Student: The target is general stress protein 26 from Paracoccus: MYDQDVIDRIWALADRMDPCMFVTTTNDRAHARPVFARVRKNEGAIYVLTDINGHKLDQIAENPAVLLAFSDERGNDYAVIHGTAKVEQDAAKAKDLWRYSDETFFKSPDNPDLRVVTVHPDSAELWDGSHLVITGAKILAERLVGADVELVENAKVDHLR

The starting nanobody, numbered sequentially along its chain, is: QVQLVESGGGLVQPGGSLRLSCAASGFPFMIVDMNWYRQVPGQGLEWVTSIEAGGGIDYADSVKGRFTVSRDNPKSTVSLQMNSLKPEDTGVYYCMAGAWFSSSFKHWGQGTQVTVSS

Tutor: All structures and binding effects here are computed estimates, and none has been tested by experiment.

Student: What does I31→M do in the nanobody's CDR1?

Tutor: I31 rests against the target's P19, P34, F36 and F105. With methionine, predicted affinity is essentially unchanged. The new side chain keeps P19, P34 and F36 but trades F105 for V35, apparently an even exchange of nonpolar contacts. The starting design remains the incumbent.

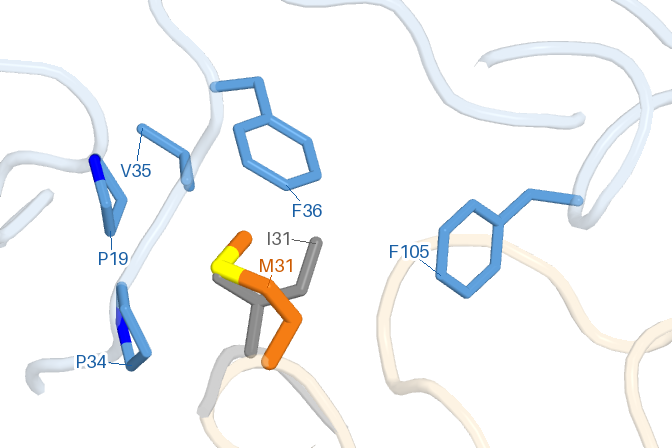
I31→M near target P19, P34, V35, F36 and F105, with the old side chain gray, the new one orange and target residues blue. Each close-up shows one of several predicted models, with close polar atoms joined by dashes; the description keeps to bonds found in a majority of the models.

Student: What about W100→F in CDR3?

Tutor: W100 lies against the target's F22, R33, V35 and K56. The variant is predicted to bind more weakly. Phenylalanine still meets R33 and K56 but loses F22 and V35, so the smaller ring probably cannot span the surface that tryptophan covers.

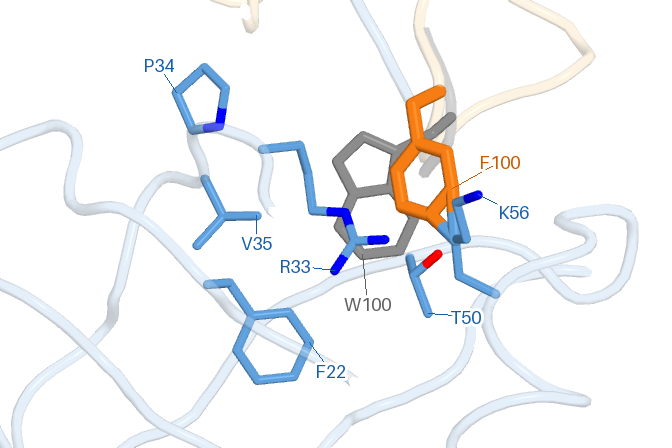
W100→F with target F22, R33, P34, V35, T50 and K56.

Student: And next door, F101→R?

Tutor: The nanobody's F101 touches target T50, F105 and F106, while its backbone hydrogen-bonds to T50 and the backbone of D51. The calculation strongly disfavors arginine and yields no reliable binding arrangement. A likely reason is that a charged group is costly to bury beside the target's aromatic rings.

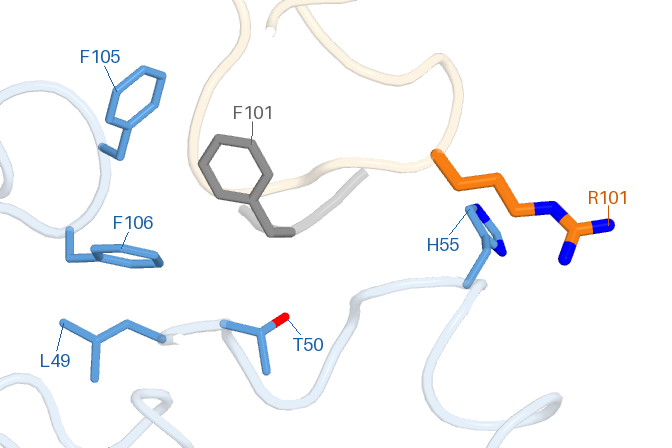
F101→R, overlaid on the incumbent's pose, with target L49, T50, H55, F105 and F106.

Student: How does S102→H fare?

Tutor: S102, also in CDR3, hydrogen-bonds to the backbone of target F105 and sits against that residue and F106. By the model, this variant is far less likely to bind. Its placement is too uncertain to read contacts from, but a ring may simply be too big for the space serine occupies.

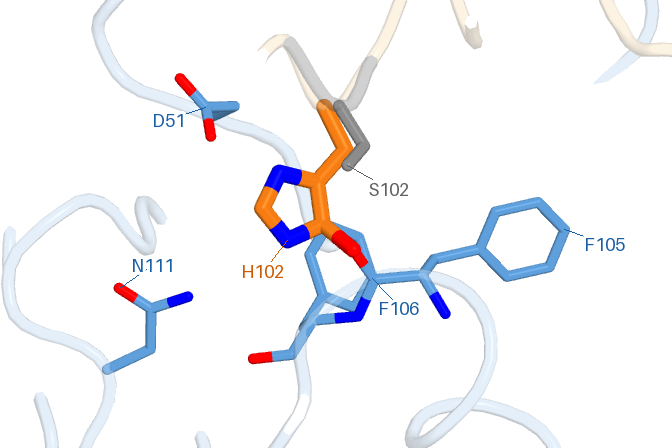
S102→H with target D51, F105, F106 and N111.

Student: What if it is S102→T?

Tutor: This adds a methyl group to the serine that bonds to the target's F105 backbone. Predicted affinity decreases. Threonine still touches target F105 and F106, but its hydrogen bond goes to D51 instead, and the nanobody's S104 also loses its bond to the F105 backbone. Even a small branch seems to disturb the loop's fit.

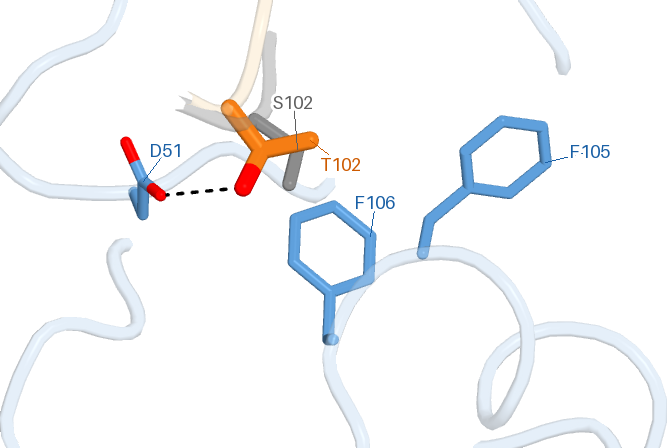
S102→T with target D51, F105 and F106.

Student: And S102→M?

Tutor: Here a long, flexible side chain replaces the serine beside target F105 and F106. The swap is predicted to impair binding severely, and no dependable complex emerges. Methionine adds bulk and removes the hydroxyl. Taken together, the swaps at 102 suggest a tight space that suits a very small hydrogen-bonding residue.

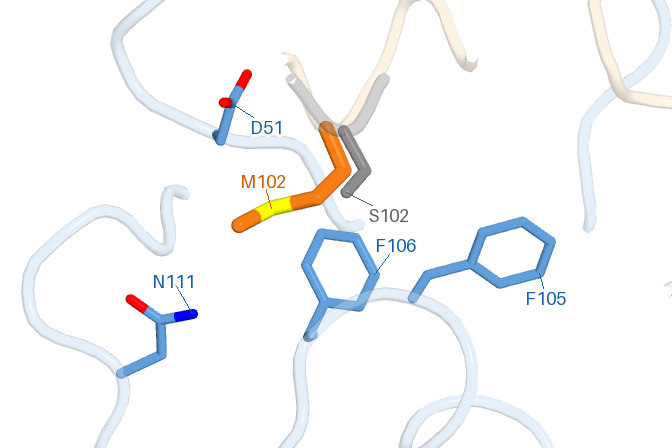
S102→M with target D51, F105, F106 and N111.

Student: Back in CDR1, what happens with V32→L?

Tutor: V32 touches the target's F105. Leucine is disfavored by the calculation and makes no lasting target contact itself. The nanobody's P28 loses target F36 and F105, and its I31 loses F105, although its F27 picks up F105 and its F101 picks up F36. The longer side chain probably shifts CDR1 out of a better seating.

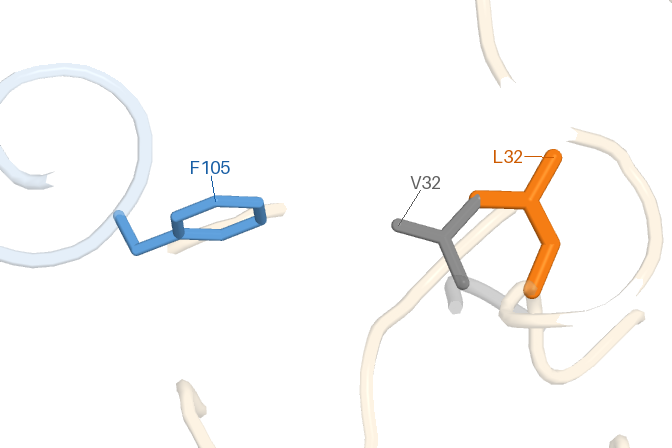
V32→L with target F105.

Student: What does W100→Y give?

Tutor: It replaces the tryptophan that spans target F22, R33, V35 and K56. The variant is less likely to bind, by the model. Tyrosine keeps R33 and K56, reaches H55, and hydrogen-bonds to Q59 and the K56 backbone. Like phenylalanine, though, it loses F22 and V35, and the new polar contacts apparently do not make up for that.

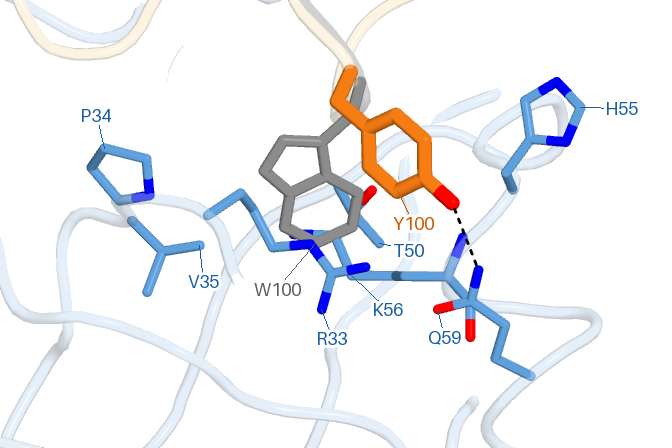
W100→Y with target R33, P34, V35, T50, H55, K56 and Q59.

Student: How about I31→E?

Tutor: The isoleucine sits among target P19, P34, F36 and F105. Weaker binding is predicted. Glutamate retains only F36, while in CDR3, S102 loses target F106 and S104 loses its bond to the target's F105 backbone. Since methionine is tolerated here, the trouble is probably a charge placed on a nonpolar patch.

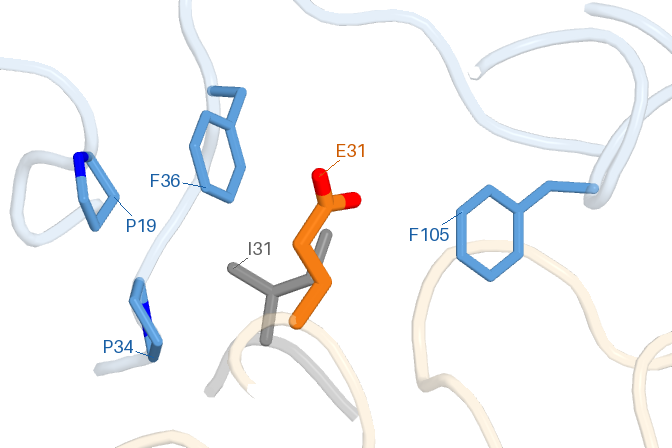
I31→E with target P19, P34, F36 and F105.

Student: What comes of E52→F in CDR2?

Tutor: E52 has no persistent contact with the target. Predicted affinity increases, and this variant becomes the incumbent. F52 makes no steady contact either, but CDR3 rearranges. Its S103 gains hydrogen bonds to target K56 and the N53 backbone, and its S104 backbone bonds to D51. Meanwhile S103 gives up a bond to D51, S104 loses its bond to the target's F105 backbone, and F101 no longer leans on T50. The benefit looks indirect, perhaps through how CDR3 is supported, though the contacts do not establish the cause.

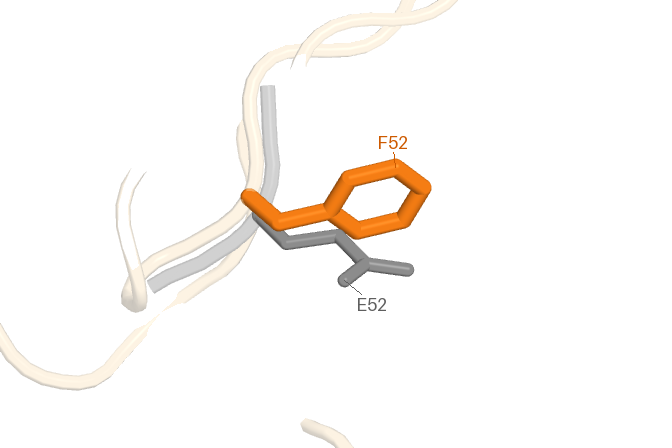
E52→F, with no target residue close enough to be drawn.

Student: With F52 in place, what does I31→M do?

Tutor: In this incumbent, I31 touches target P19, P34, V35 and F36. The variant is predicted to bind more tightly and takes over as incumbent, carrying both swaps forward. M31 meets the same residues, and the nanobody's P28 loses target F36, so the contacts do not explain the gain. Methionine may mold to the patch better in this setting. A swap that is neutral in one background can evidently matter in another.

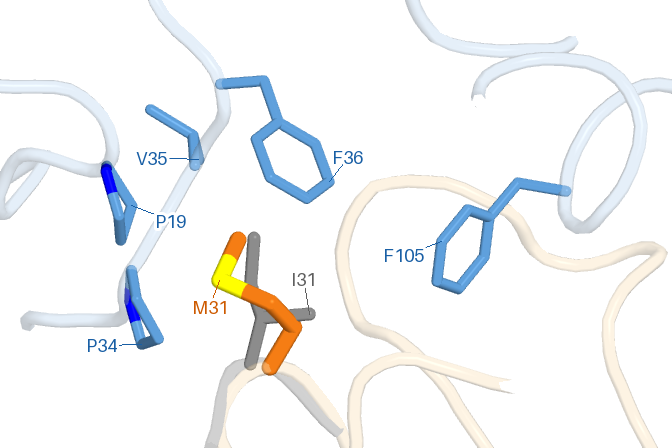
I31→M in the F52 background, with target P19, P34, V35, F36 and F105.

Student: What about G98→N in CDR3?

Tutor: G98 makes no regular contact with the target. The calculation shows no clear preference, so the incumbent keeps glycine. Asparagine finds no lasting target partner either, which suggests there is room for it but little to gain.

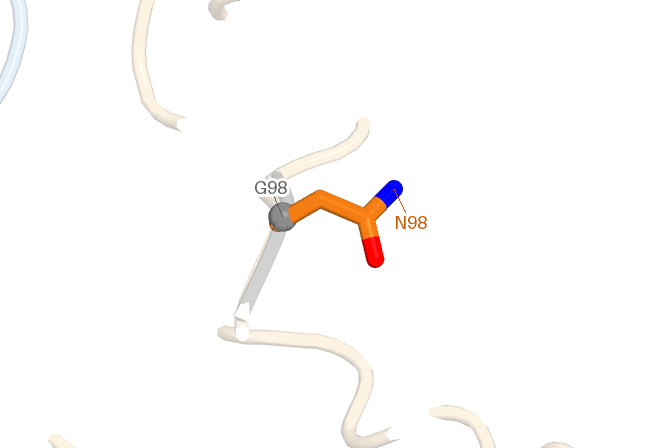
G98→N, with no target residue near enough to show.

Student: And F101→L?

Tutor: The nanobody's F101 now touches target V35, F36, F105 and F106, with backbone hydrogen bonds to T50 and D51. Leucine is predicted to impair binding. It preserves those bonds and the contacts with V35 and F36, but loses F105 and F106. Being nonpolar seems insufficient without the reach and flat face of the ring.

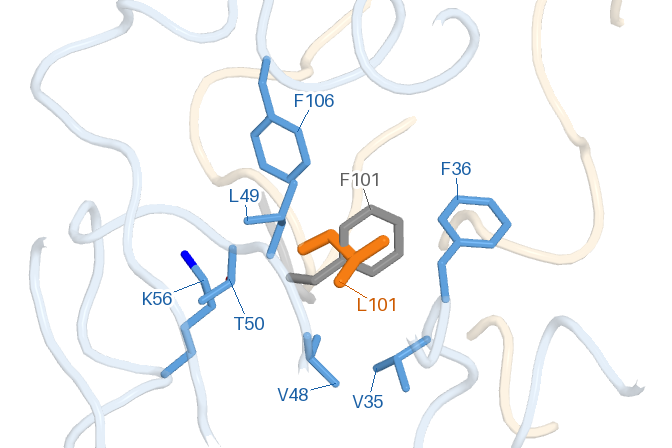
F101→L with target V35, F36, V48, L49, T50, K56 and F106.

Student: How does A53→M in CDR2 turn out?

Tutor: A53 rests its methyl group on target P34. Methionine makes binding much less likely, by the model, which cannot settle on a trustworthy pose. The loop probably approaches the proline too closely to admit a long side chain.

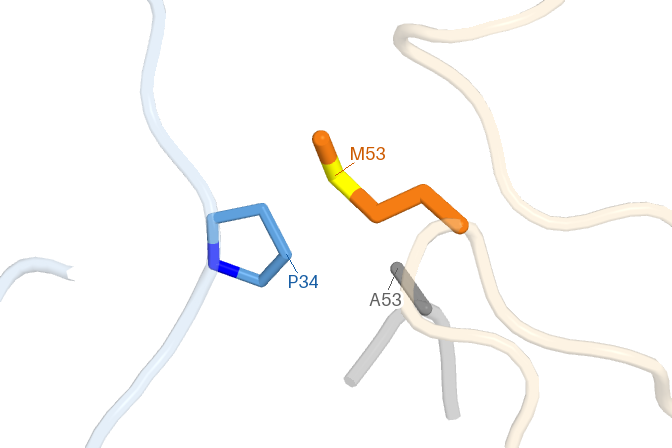
A53→M with target P34.

Student: What is the result of F101→H?

Tutor: This exchanges the ring lying among target V35, F36, F105 and F106 for a smaller, polar one. Predicted affinity decreases sharply. Histidine keeps the backbone bonds and touches target T50, F105 and F106, but loses V35 and F36. Alongside arginine and leucine, it suggests that the site needs both size and nonpolar character, with polarity the more costly departure.

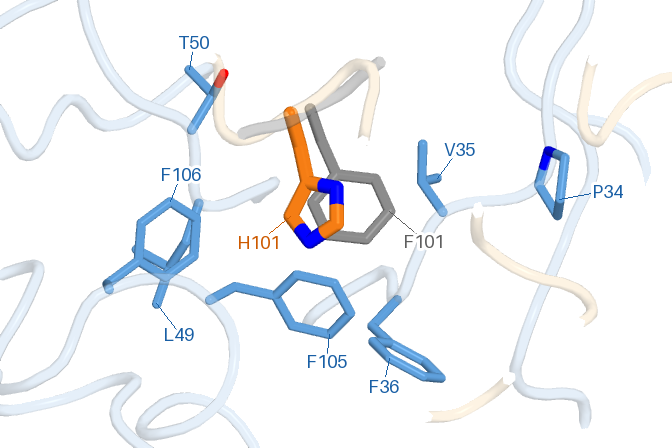
F101→H with target P34, V35, F36, L49, T50, F105 and F106.

Student: What does A53→E do?

Tutor: It puts an acidic side chain in place of the alanine that touches target P34, next to R33. The variant is strongly disfavored by the calculation, and its position on the target is unresolved. As with methionine, crowding is a plausible cause, and the nearby positive charge does not appear to rescue it.

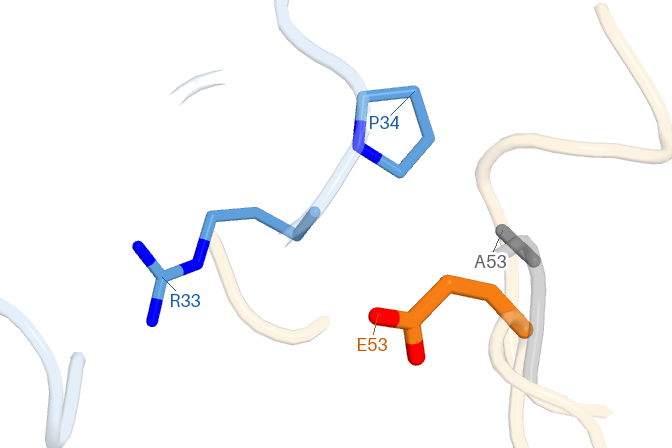
A53→E with target R33 and P34.

Student: And F105→H, on the nanobody?

Tutor: This CDR3 phenylalanine lies against the target's T104 and the target's own F105. Far weaker binding is predicted, with no convincing model of the complex. A polar ring presumably covers that aromatic surface poorly, though a single swap cannot separate the effects of size and polarity.

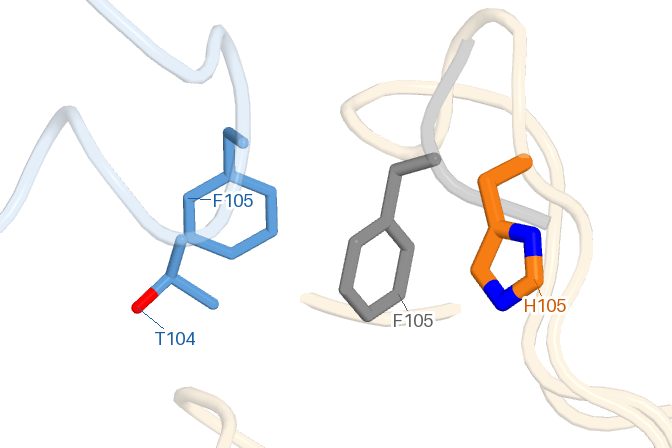
Nanobody F105→H, overlaid on the incumbent's pose, with target T104 and F105.

Student: What about A53→D?

Tutor: Again the swap removes the alanine resting on target P34. Predicted affinity decreases steeply. Aspartate keeps P34 and forms a salt bridge with R33. Elsewhere the nanobody's P28 gains target F36, F101 gains T50 and S103 gains a bond to N53. However, W100 loses target F22, F101 loses F36, and the S104 backbone loses a bond to D51. Every larger residue tried at 53 fares badly, so added bulk probably unseats the interface, whatever the salt bridge offers.

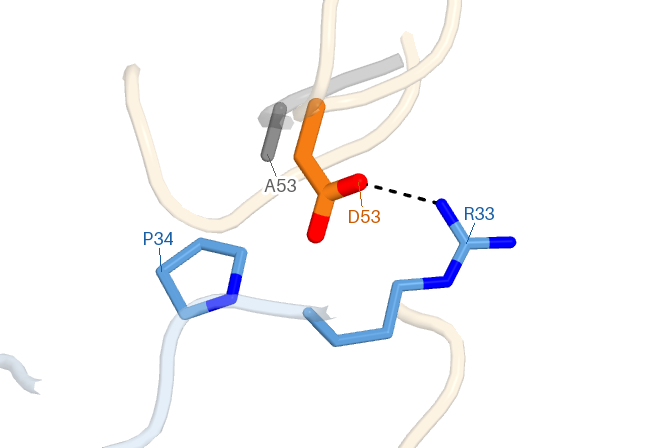
A53→D with target R33 and P34.

Student: Which design is best overall?

Tutor: It is the incumbent with E52→F + I31→M, predicted to bind much more tightly than the start, with a confidently modeled interface. Its sequence is: QVQLVESGGGLVQPGGSLRLSCAASGFPFMMVDMNWYRQVPGQGLEWVTSIFAGGGIDYADSVKGRFTVSRDNPKSTVSLQMNSLKPEDTGVYYCMAGAWFSSSFKHWGQGTQVTVSS

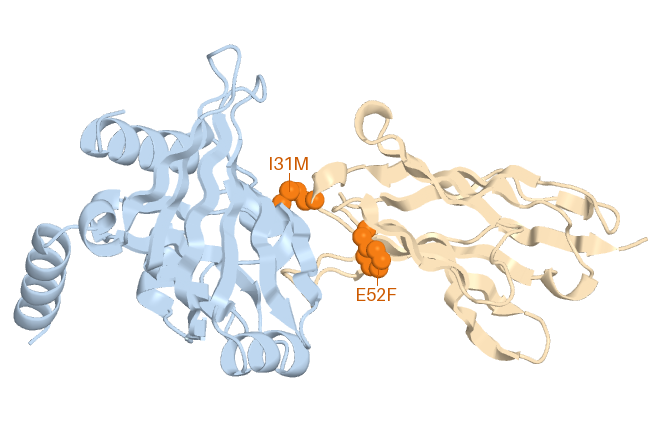
The final complex, with the target pale blue, the nanobody pale orange and the changed side chains as orange spheres.

Student: So what does this target want from a binder?

Tutor: The predictions favor large nonpolar rings in CDR3. Tryptophan at 100 spans target F22, R33, V35 and K56. Phenylalanine at 101 lies among target V35, F36, F105 and F106, and phenylalanine at 105 covers target T104 and F105. Around these, the backbone at 101 and the serines at 102 to 104 supply hydrogen bonds to target T50, D51 and the F105 backbone.

In CDR1, they favor a nonpolar residue at 31 against target P19 and P34 to F36, with methionine preferred once F52 is present. Phenylalanine at 52 appears to help indirectly. Close approaches call for compact side chains: valine at 32, alanine at 53 and serine at 102.

They disfavor enlarging those compact residues, shrinking the rings, putting charge at 31 or 101, and using histidine at 101 or 105. In these models, a new hydrogen bond or salt bridge does not compensate for lost nonpolar contact.